User: What surface does this minibinder cover on its target, a DUF1499 domain-containing protein from Actinomycetota?

Target: MAAKRLSPCAEGSQKCVSTLDTQEYCAMDPVPFTGSPEQAKAAVMKVIADFPRTSVTTEEADYVSAVFKTKVLRFKDTVEFEIDADDNMVHFRSESVPYAGSDLGANRKRMTTVREQLVAALG

Starting binder: HYSEIRKIPIENEFKSLNKKERKIYAERGRHQFKSEIKEGGEEERKEAKEALKALKEVAKKYLNN

Here is the predicted structure of the unmutated complex.
């Protein structure tokens, strides 16, 4: 079963990545886990806490939303995580908001690092 | 000079971008800092004004070739 809270990116988006998307610019792979959903959520919270310039907006048992800010120009990206206990996957989505243009690959670059850290933490 | 130190990170970002990307980056940066000036608290507004000035100066150098 796919994630219930997260969505693909908007059609043609140049500012968003999502594990639920198939568009080349946007698609990323979810992270599998073998422990409990509670352990998976704890790993997500640790990755967010260890990442610079983050602020958690919403925290629920299977969903976390946070704002990540870039250092130089302080762009704000909304990052969402969802624990899919049915398929044992951590899904995520990251989008530059409120912004209409290209993120110049920033969301993919940051979420690639985040994904690596999740793999290590969930490992 | 604090203004010169602030420009160095911005210049490094521009150096990594091509001509089209620089235009996009500069526009987004101006929009972000103008939003902070409009909606921020006193300290955030002061810092955003300095950041906007630095961004405009660097963009002038890199967007005009």
């Amino acid at each position: 079963m796919a994630a219930k809270r997260l969505s693909p990116c908007a059609e043609g988006s140049q500012k968003c990545v999502s594990t639920l998307d198939t568009q080349e610019y946007c698609a990323m792979d979810p992270v599998p886990f073998t422990g409990s959903p509670e352990q998976a959520k704890a790993a997500v919270m640790k990755v967010i806490a260890d990442f610079p310039r983050t602020s958690v907006t919403t925290e629920e048992a299977d969903y976390v939303s946070a704002v990540f800010k870039t250092k130089v120009l302080r762009f704000k990206d909304t990052v969402e995580f969802e624990i899919d206990a049915d398929d044992n996957m951590v899904h995520f989505r990251s989008e530059s908001v409120p912004y209409a243009g290209s993120d110049l690959g920033a969301n993919r670059k940051r979420m690639t690092t985040v994904r690596e850290q999740l793999v290590a933490a969930l490992g | 000079h604090y203004s010169e130190i602030r420009k160095i990170p911005i210049e490094n970002e521009f150096k990594s971008l091509n001509k089209k990307e620089r235009k996009i980056y500069a526009e987004r940066g101006r929009h972000q800092f103008k939003s902070e000036i409009k909606e921020g608290g006193e300290e955030e507004r002061k810092e955003a004004k300095e950041a906007l000035k630095a961004l405009k100066e660097v963009a002038k150098k890199y967007l005009n070739n």

Advisor: It covers a patch of strands and loops: the target's K71 to D77 stretch, plus S96, Y99 and S102 to L104. Hydrophobic V72, L73, F75 and L104 lie among charged K71, R74 and D77. The binder has three helices and 65 residues, so higher residue numbers always belong to the target. All structures and binding outcomes here come from modeling and scoring the interface, not from measurement.

User: What does Q32→N do to the starting design?

Advisor: Predicted affinity increases, making this variant the baseline, the best design so far. In helix 2, Q32 rests against the target's R74 and F75. The shorter asparagine keeps the F75 contact and hydrogen-bonds to the backbone of L73 and R74, which probably explains the gain.

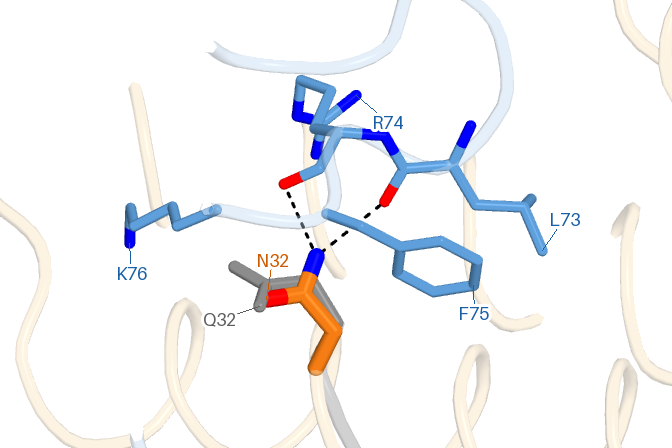
Q32→N beside target L73 to K76, with the old side chain gray, the new one orange and target residues blue. In every panel, a dashed line is a polar contact in that particular model; a bond that most other predictions lack is treated as absent in the text.

User: How about F33→L?

Advisor: It ranks lower, so F33 stays. Leucine still touches target L73 and R74, but may fill the space less well than a ring. Despite new contacts elsewhere, the binder's E47 loses its salt bridge to R74, and E13 leaves V72.

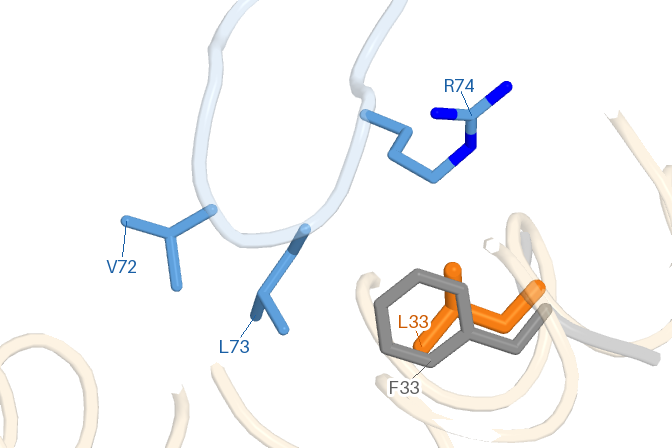
F33→L beside target V72, L73 and R74.

User: And I10→Q, E21→L and R28→Q together?

Advisor: The variant scores far below the baseline. Originally, I10 meets target L73 and E21 meets L104, while R28 lies against F75 and Y99, forms a salt bridge with D77 and hydrogen-bonds to S96. Glutamine lacks the charge for that bridge, but the variant cannot be placed reliably, so its contacts are unknown.

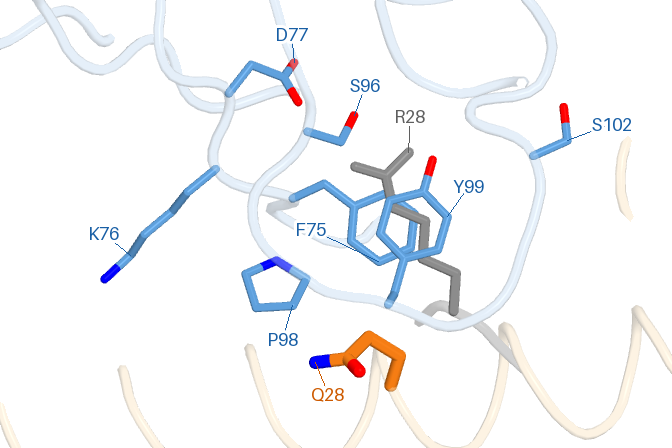
R28→Q with target F75, D77, S96 and Y99.

User: What happens with F33→H?

Advisor: Predicted affinity is essentially unchanged, and the baseline keeps F33. Histidine stays against target L73 and hydrogen-bonds to its backbone, but leaves R74, and the binder's N32 loses its backbone bonds. The gains and losses may cancel.

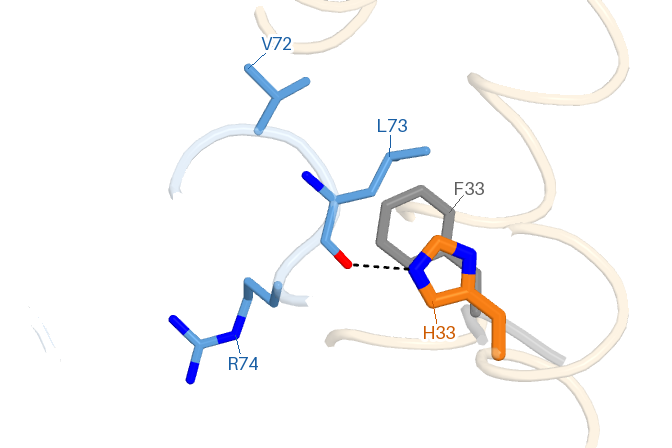
F33→H near target V72, L73 and R74.

User: What about R6→K, P9→E and E39→F?

Advisor: This variant ranks higher, and all three mutations carry forward. In helix 1, R6 has no stable partner, whereas K6 touches target V72 and hydrogen-bonds to the backbone of K71 and V72. E9 keeps proline's V72 contact and adds a salt bridge to K71, and the binder's Y2 gains a hydrogen bond to R74. Position 39 stays off the interface, so helix 1 is the likelier source of the gain, though no mutation is isolated.

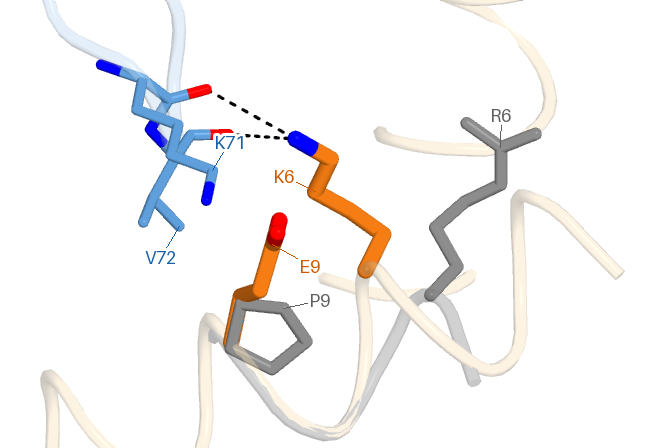
R6→K and P9→E beside target K71 and V72.

User: How does A51→M fare?

Advisor: Predicted affinity falls, so A51 remains. This helix 3 alanine makes no lasting target contact, and methionine only grazes V72, L73 and R74. The binder's Y2 and K6 lose their hydrogen bonds, suggesting that the added bulk disturbs helix 1.

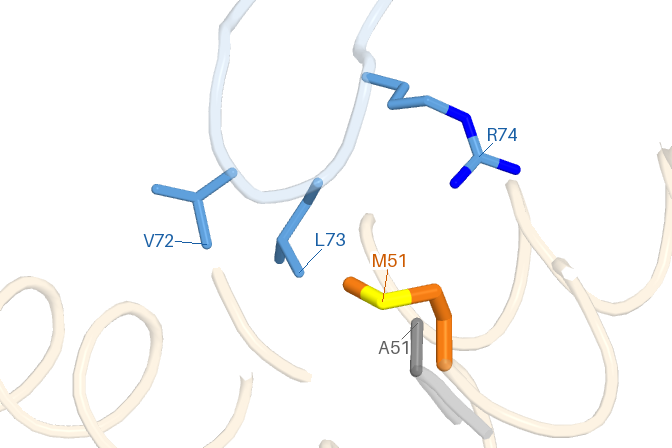
A51→M near target V72, L73 and R74.

User: And E13→K, L17→Y and E43→K?

Advisor: The combination is superior by the score and becomes the baseline. Loop residue 17 goes from brushing target L104 to packing against it, joined by the binder's Y25. Position 13 still touches V72, and 43 has no steady partner either way. Better coverage of hydrophobic L104 may help, but so may the charge changes.

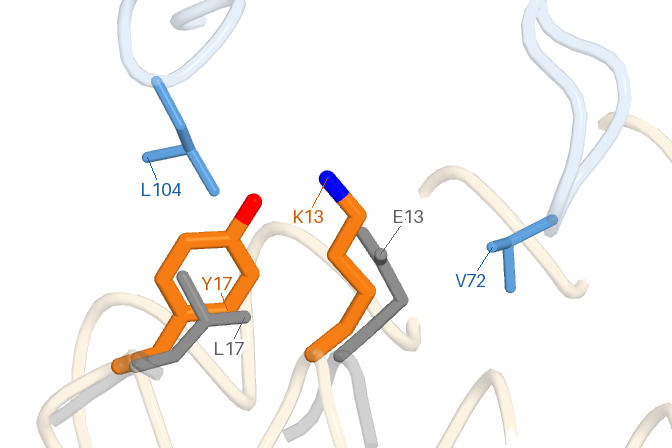
E13→K and L17→Y with target V72 and L104.

User: What do Y2→F, I10→R and K13→A do?

Advisor: Predicted affinity decreases sharply, and the baseline stands. F2 lacks the hydroxyl that bonds to target R74, position 10 shifts from L73 to V72, and A13 no longer reaches V72. The binder's K6 also loses its backbone bonds, so helix 1 seems to loosen broadly.

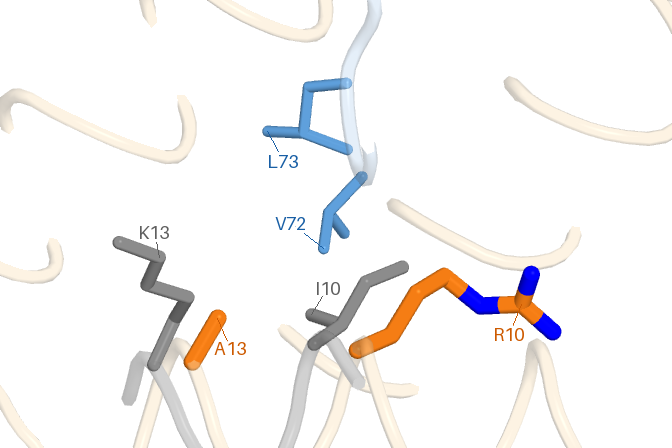
I10→R and K13→A beside target V72 and L73.

User: What if N12→E, F33→L and A51→M are combined?

Advisor: The variant scores about level with the baseline and is not adopted. L33 only skims target L73, while M51 takes up the contacts with L73 and R74 that F33 makes in the baseline. Position 12 stays off the interface. F33→L and A51→M each rank lower alone on earlier baselines, so methionine plausibly fills room that the smaller leucine leaves.

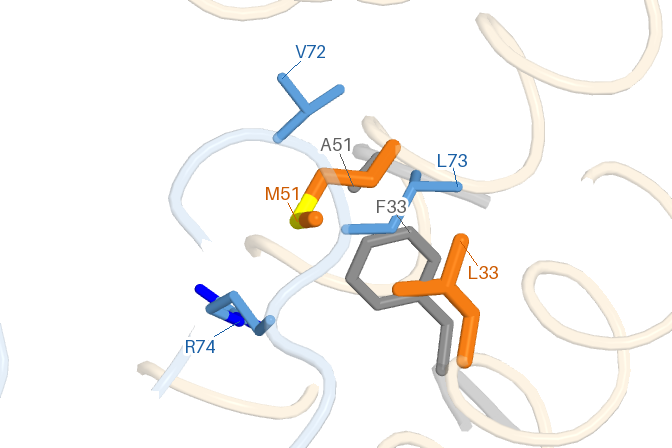
F33→L and A51→M near target V72, L73 and R74.

User: How about K6→Y, K13→E and N32→F?

Advisor: This ranks far lower and is dropped. Y6 only brushes target V72 and R74, F32 lies against R74 and F75, and E13 still meets V72. Neither ring replaces the backbone hydrogen bonds of K6 and N32, a likely cost, and E9 loses its salt bridge to target K71.

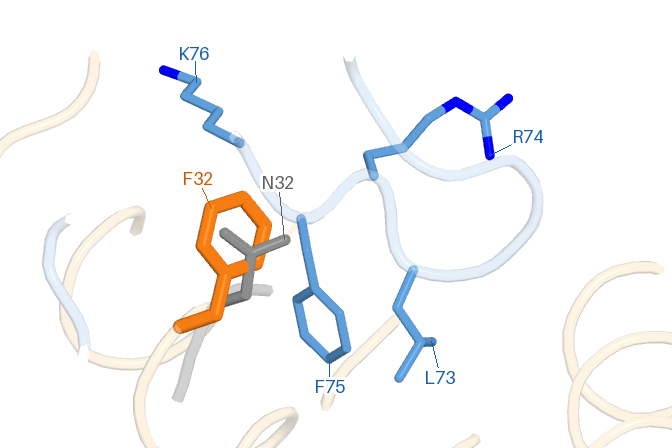
N32→F beside target L73 to K76.

User: And R28→V, G29→M and N32→E?

Advisor: Predicted affinity falls steeply, leaving the baseline in place. No trustworthy pose emerges, so only chemistry offers clues. Valine cannot pair with target D77, glutamate cannot donate hydrogen bonds as N32 can, and methionine may crowd L73 and F75, which G29 lightly touches.

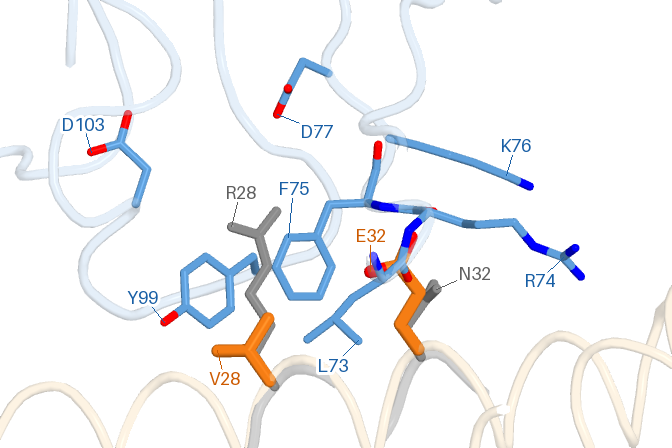
R28→V and N32→E laid onto the baseline pose, near target L73 to D77 and Y99.

User: What comes of K6→R, Y17→L and N32→T?

Advisor: The variant is far inferior by the score and is set aside. R6 keeps a bond to the target's V72 backbone but brings its positive charge near R74. L17 loses L104, and T32 touches F75 without asparagine's backbone bonds. Any of these could contribute.

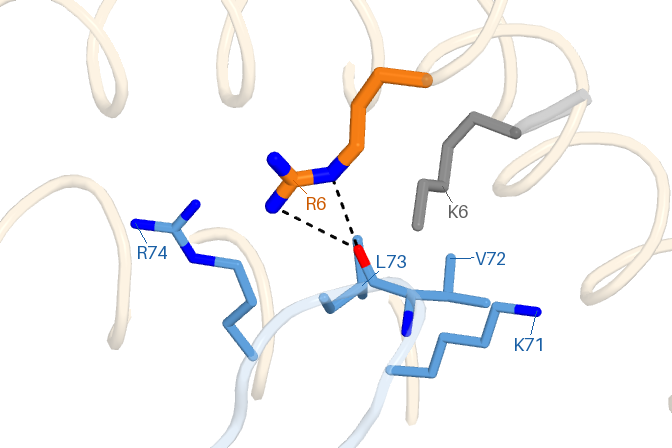
K6→R beside target K71 to R74.

User: What about I10→M, E21→M and R28→N?

Advisor: It scores far below the baseline, which holds. M10 moves from target L73 to V72, while M21 keeps L104. N28 touches F75 and bonds to the S102 backbone, but gives up D77, S96 and Y99, perhaps for want of arginine's reach and charge.

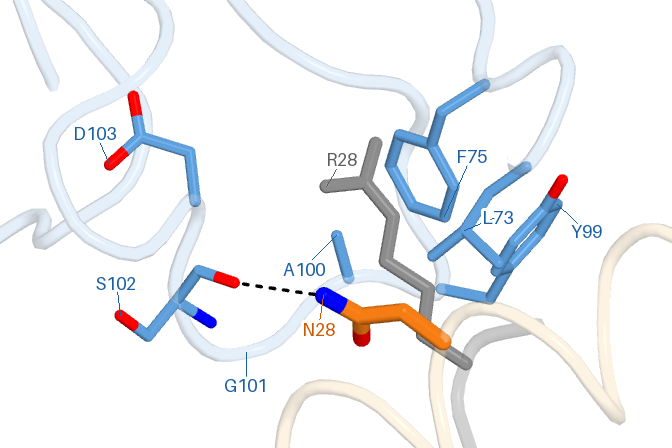
R28→N near target F75, Y99 and S102.

User: What does A54→V do?

Advisor: Predicted affinity decreases, so A54 stays. Neither side chain at this helix 3 position has a steady target contact, so direct contacts don't explain the result. The binder's K6 stops packing against V72, and F33 against R74, possibly through a shift within the helical bundle.

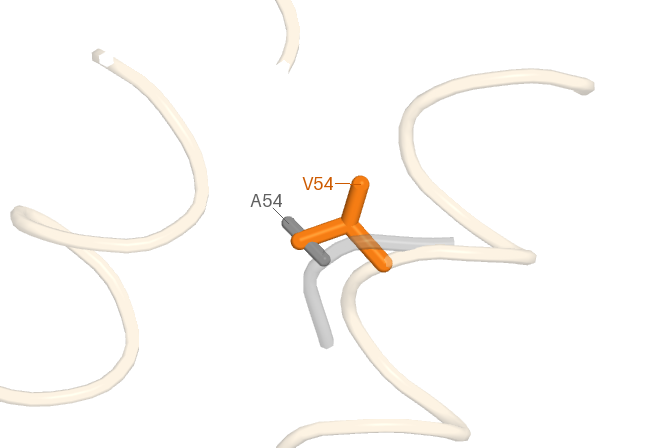
A54→V, with no target residue close enough to draw.

User: And K6→E, Y17→L and N32→F?

Advisor: The variant ranks much lower and is not kept. E6 forms a salt bridge with target R74, L17 still meets L104, and F32 spreads over R74, F75 and K76. These contacts apparently fail to offset the lost backbone bonds of K6 and N32 and the lost bridge from E9 to target K71.

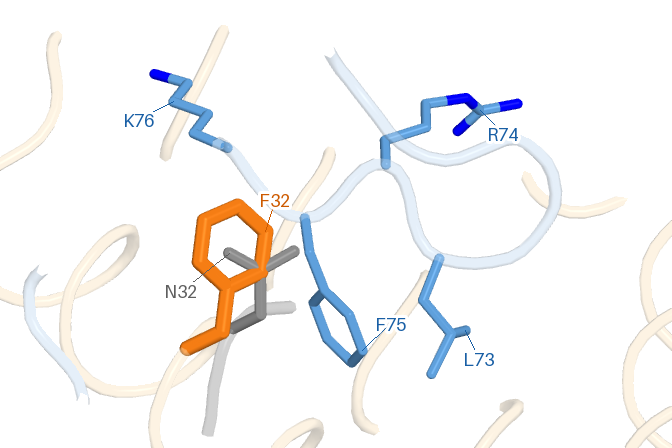
N32→F with target L73, R74, F75 and K76.

User: How do R28→L, F33→Y and E47→D fare?

Advisor: Predicted affinity decreases greatly, and none carries forward. L28 touches target Y99 and A100 but loses F75, D77 and S96. Y33 keeps L73 and trades its R74 contact for a bond to the V72 backbone. D47 loses the R74 salt bridge, perhaps because it is shorter than glutamate.

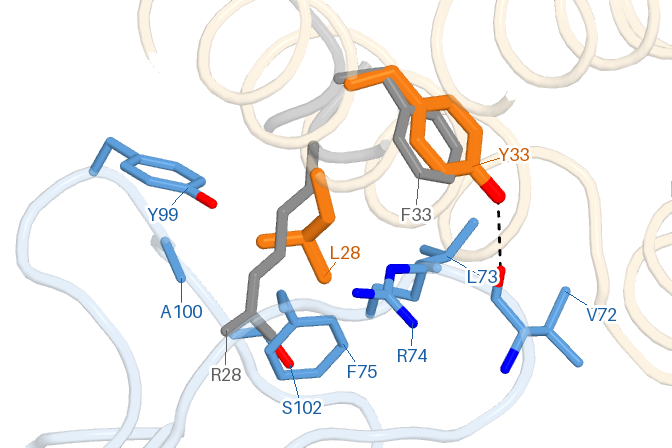
R28→L and F33→Y near target V72 to F75, Y99 and A100.

User: What about E21→M, R28→I and E44→Y?

Advisor: This variant scores far below the baseline and is discarded. In the baseline, E21 touches target L104, R28 pairs with D77, and E44 has a backbone hydrogen bond with R74. Isoleucine cannot supply the charge pair, but without a dependable pose the cause remains uncertain.

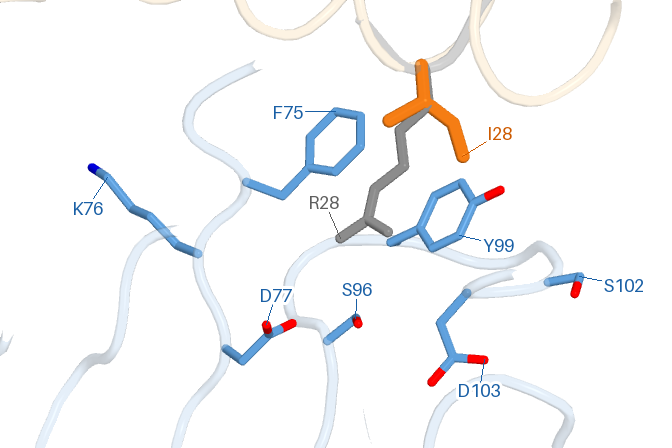
R28→I laid onto the baseline pose, near target F75, D77, S96 and Y99.

User: Which design is best overall?

Advisor: The one carrying Q32→N, R6→K, P9→E, E39→F, E13→K, L17→Y and E43→K, whose predicted affinity is far above the starting binder's.

Final binder: HYSEIKKIEIENKFKSYNKKERKIYAERGRHNFKSEIKFGGEKERKEAKEALKALKEVAKKYLNN

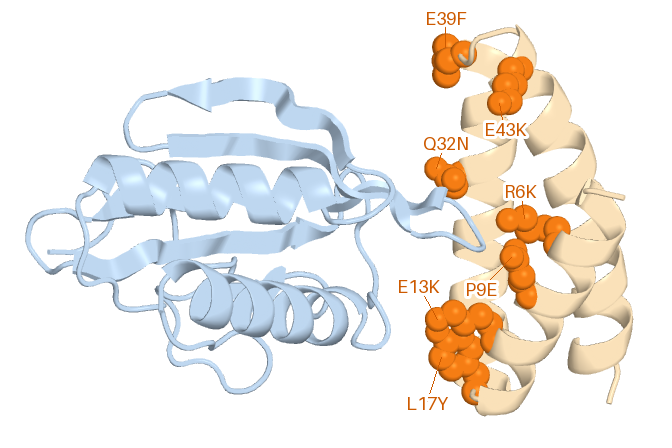
The final complex, with the target pale blue, the binder pale orange and side chains that differ from the start as orange spheres.

User: So what does this target want from a binder?

Advisor: The predictions favor hydrogen bonds to the target's backbone from K71 to R74, made by asparagine at binder position 32 and lysine at 6. They also favor arginine at 28, reaching D77 and S96 while lying against F75 and Y99. Every variant replacing it ranks far lower, though each carries other mutations too.

Around these, the favored design covers target L73, F75 and L104 with hydrophobic and aromatic side chains at 10, 17, 25 and 33. Glutamate at 9 pairs with K71, while glutamates at 36 and 47 and the Y2 hydroxyl meet R74.

The predictions argue against trading the backbone bonds for aromatic bulk, shrinking F33 to leucine on its own, or enlarging A51 or A54 without making room.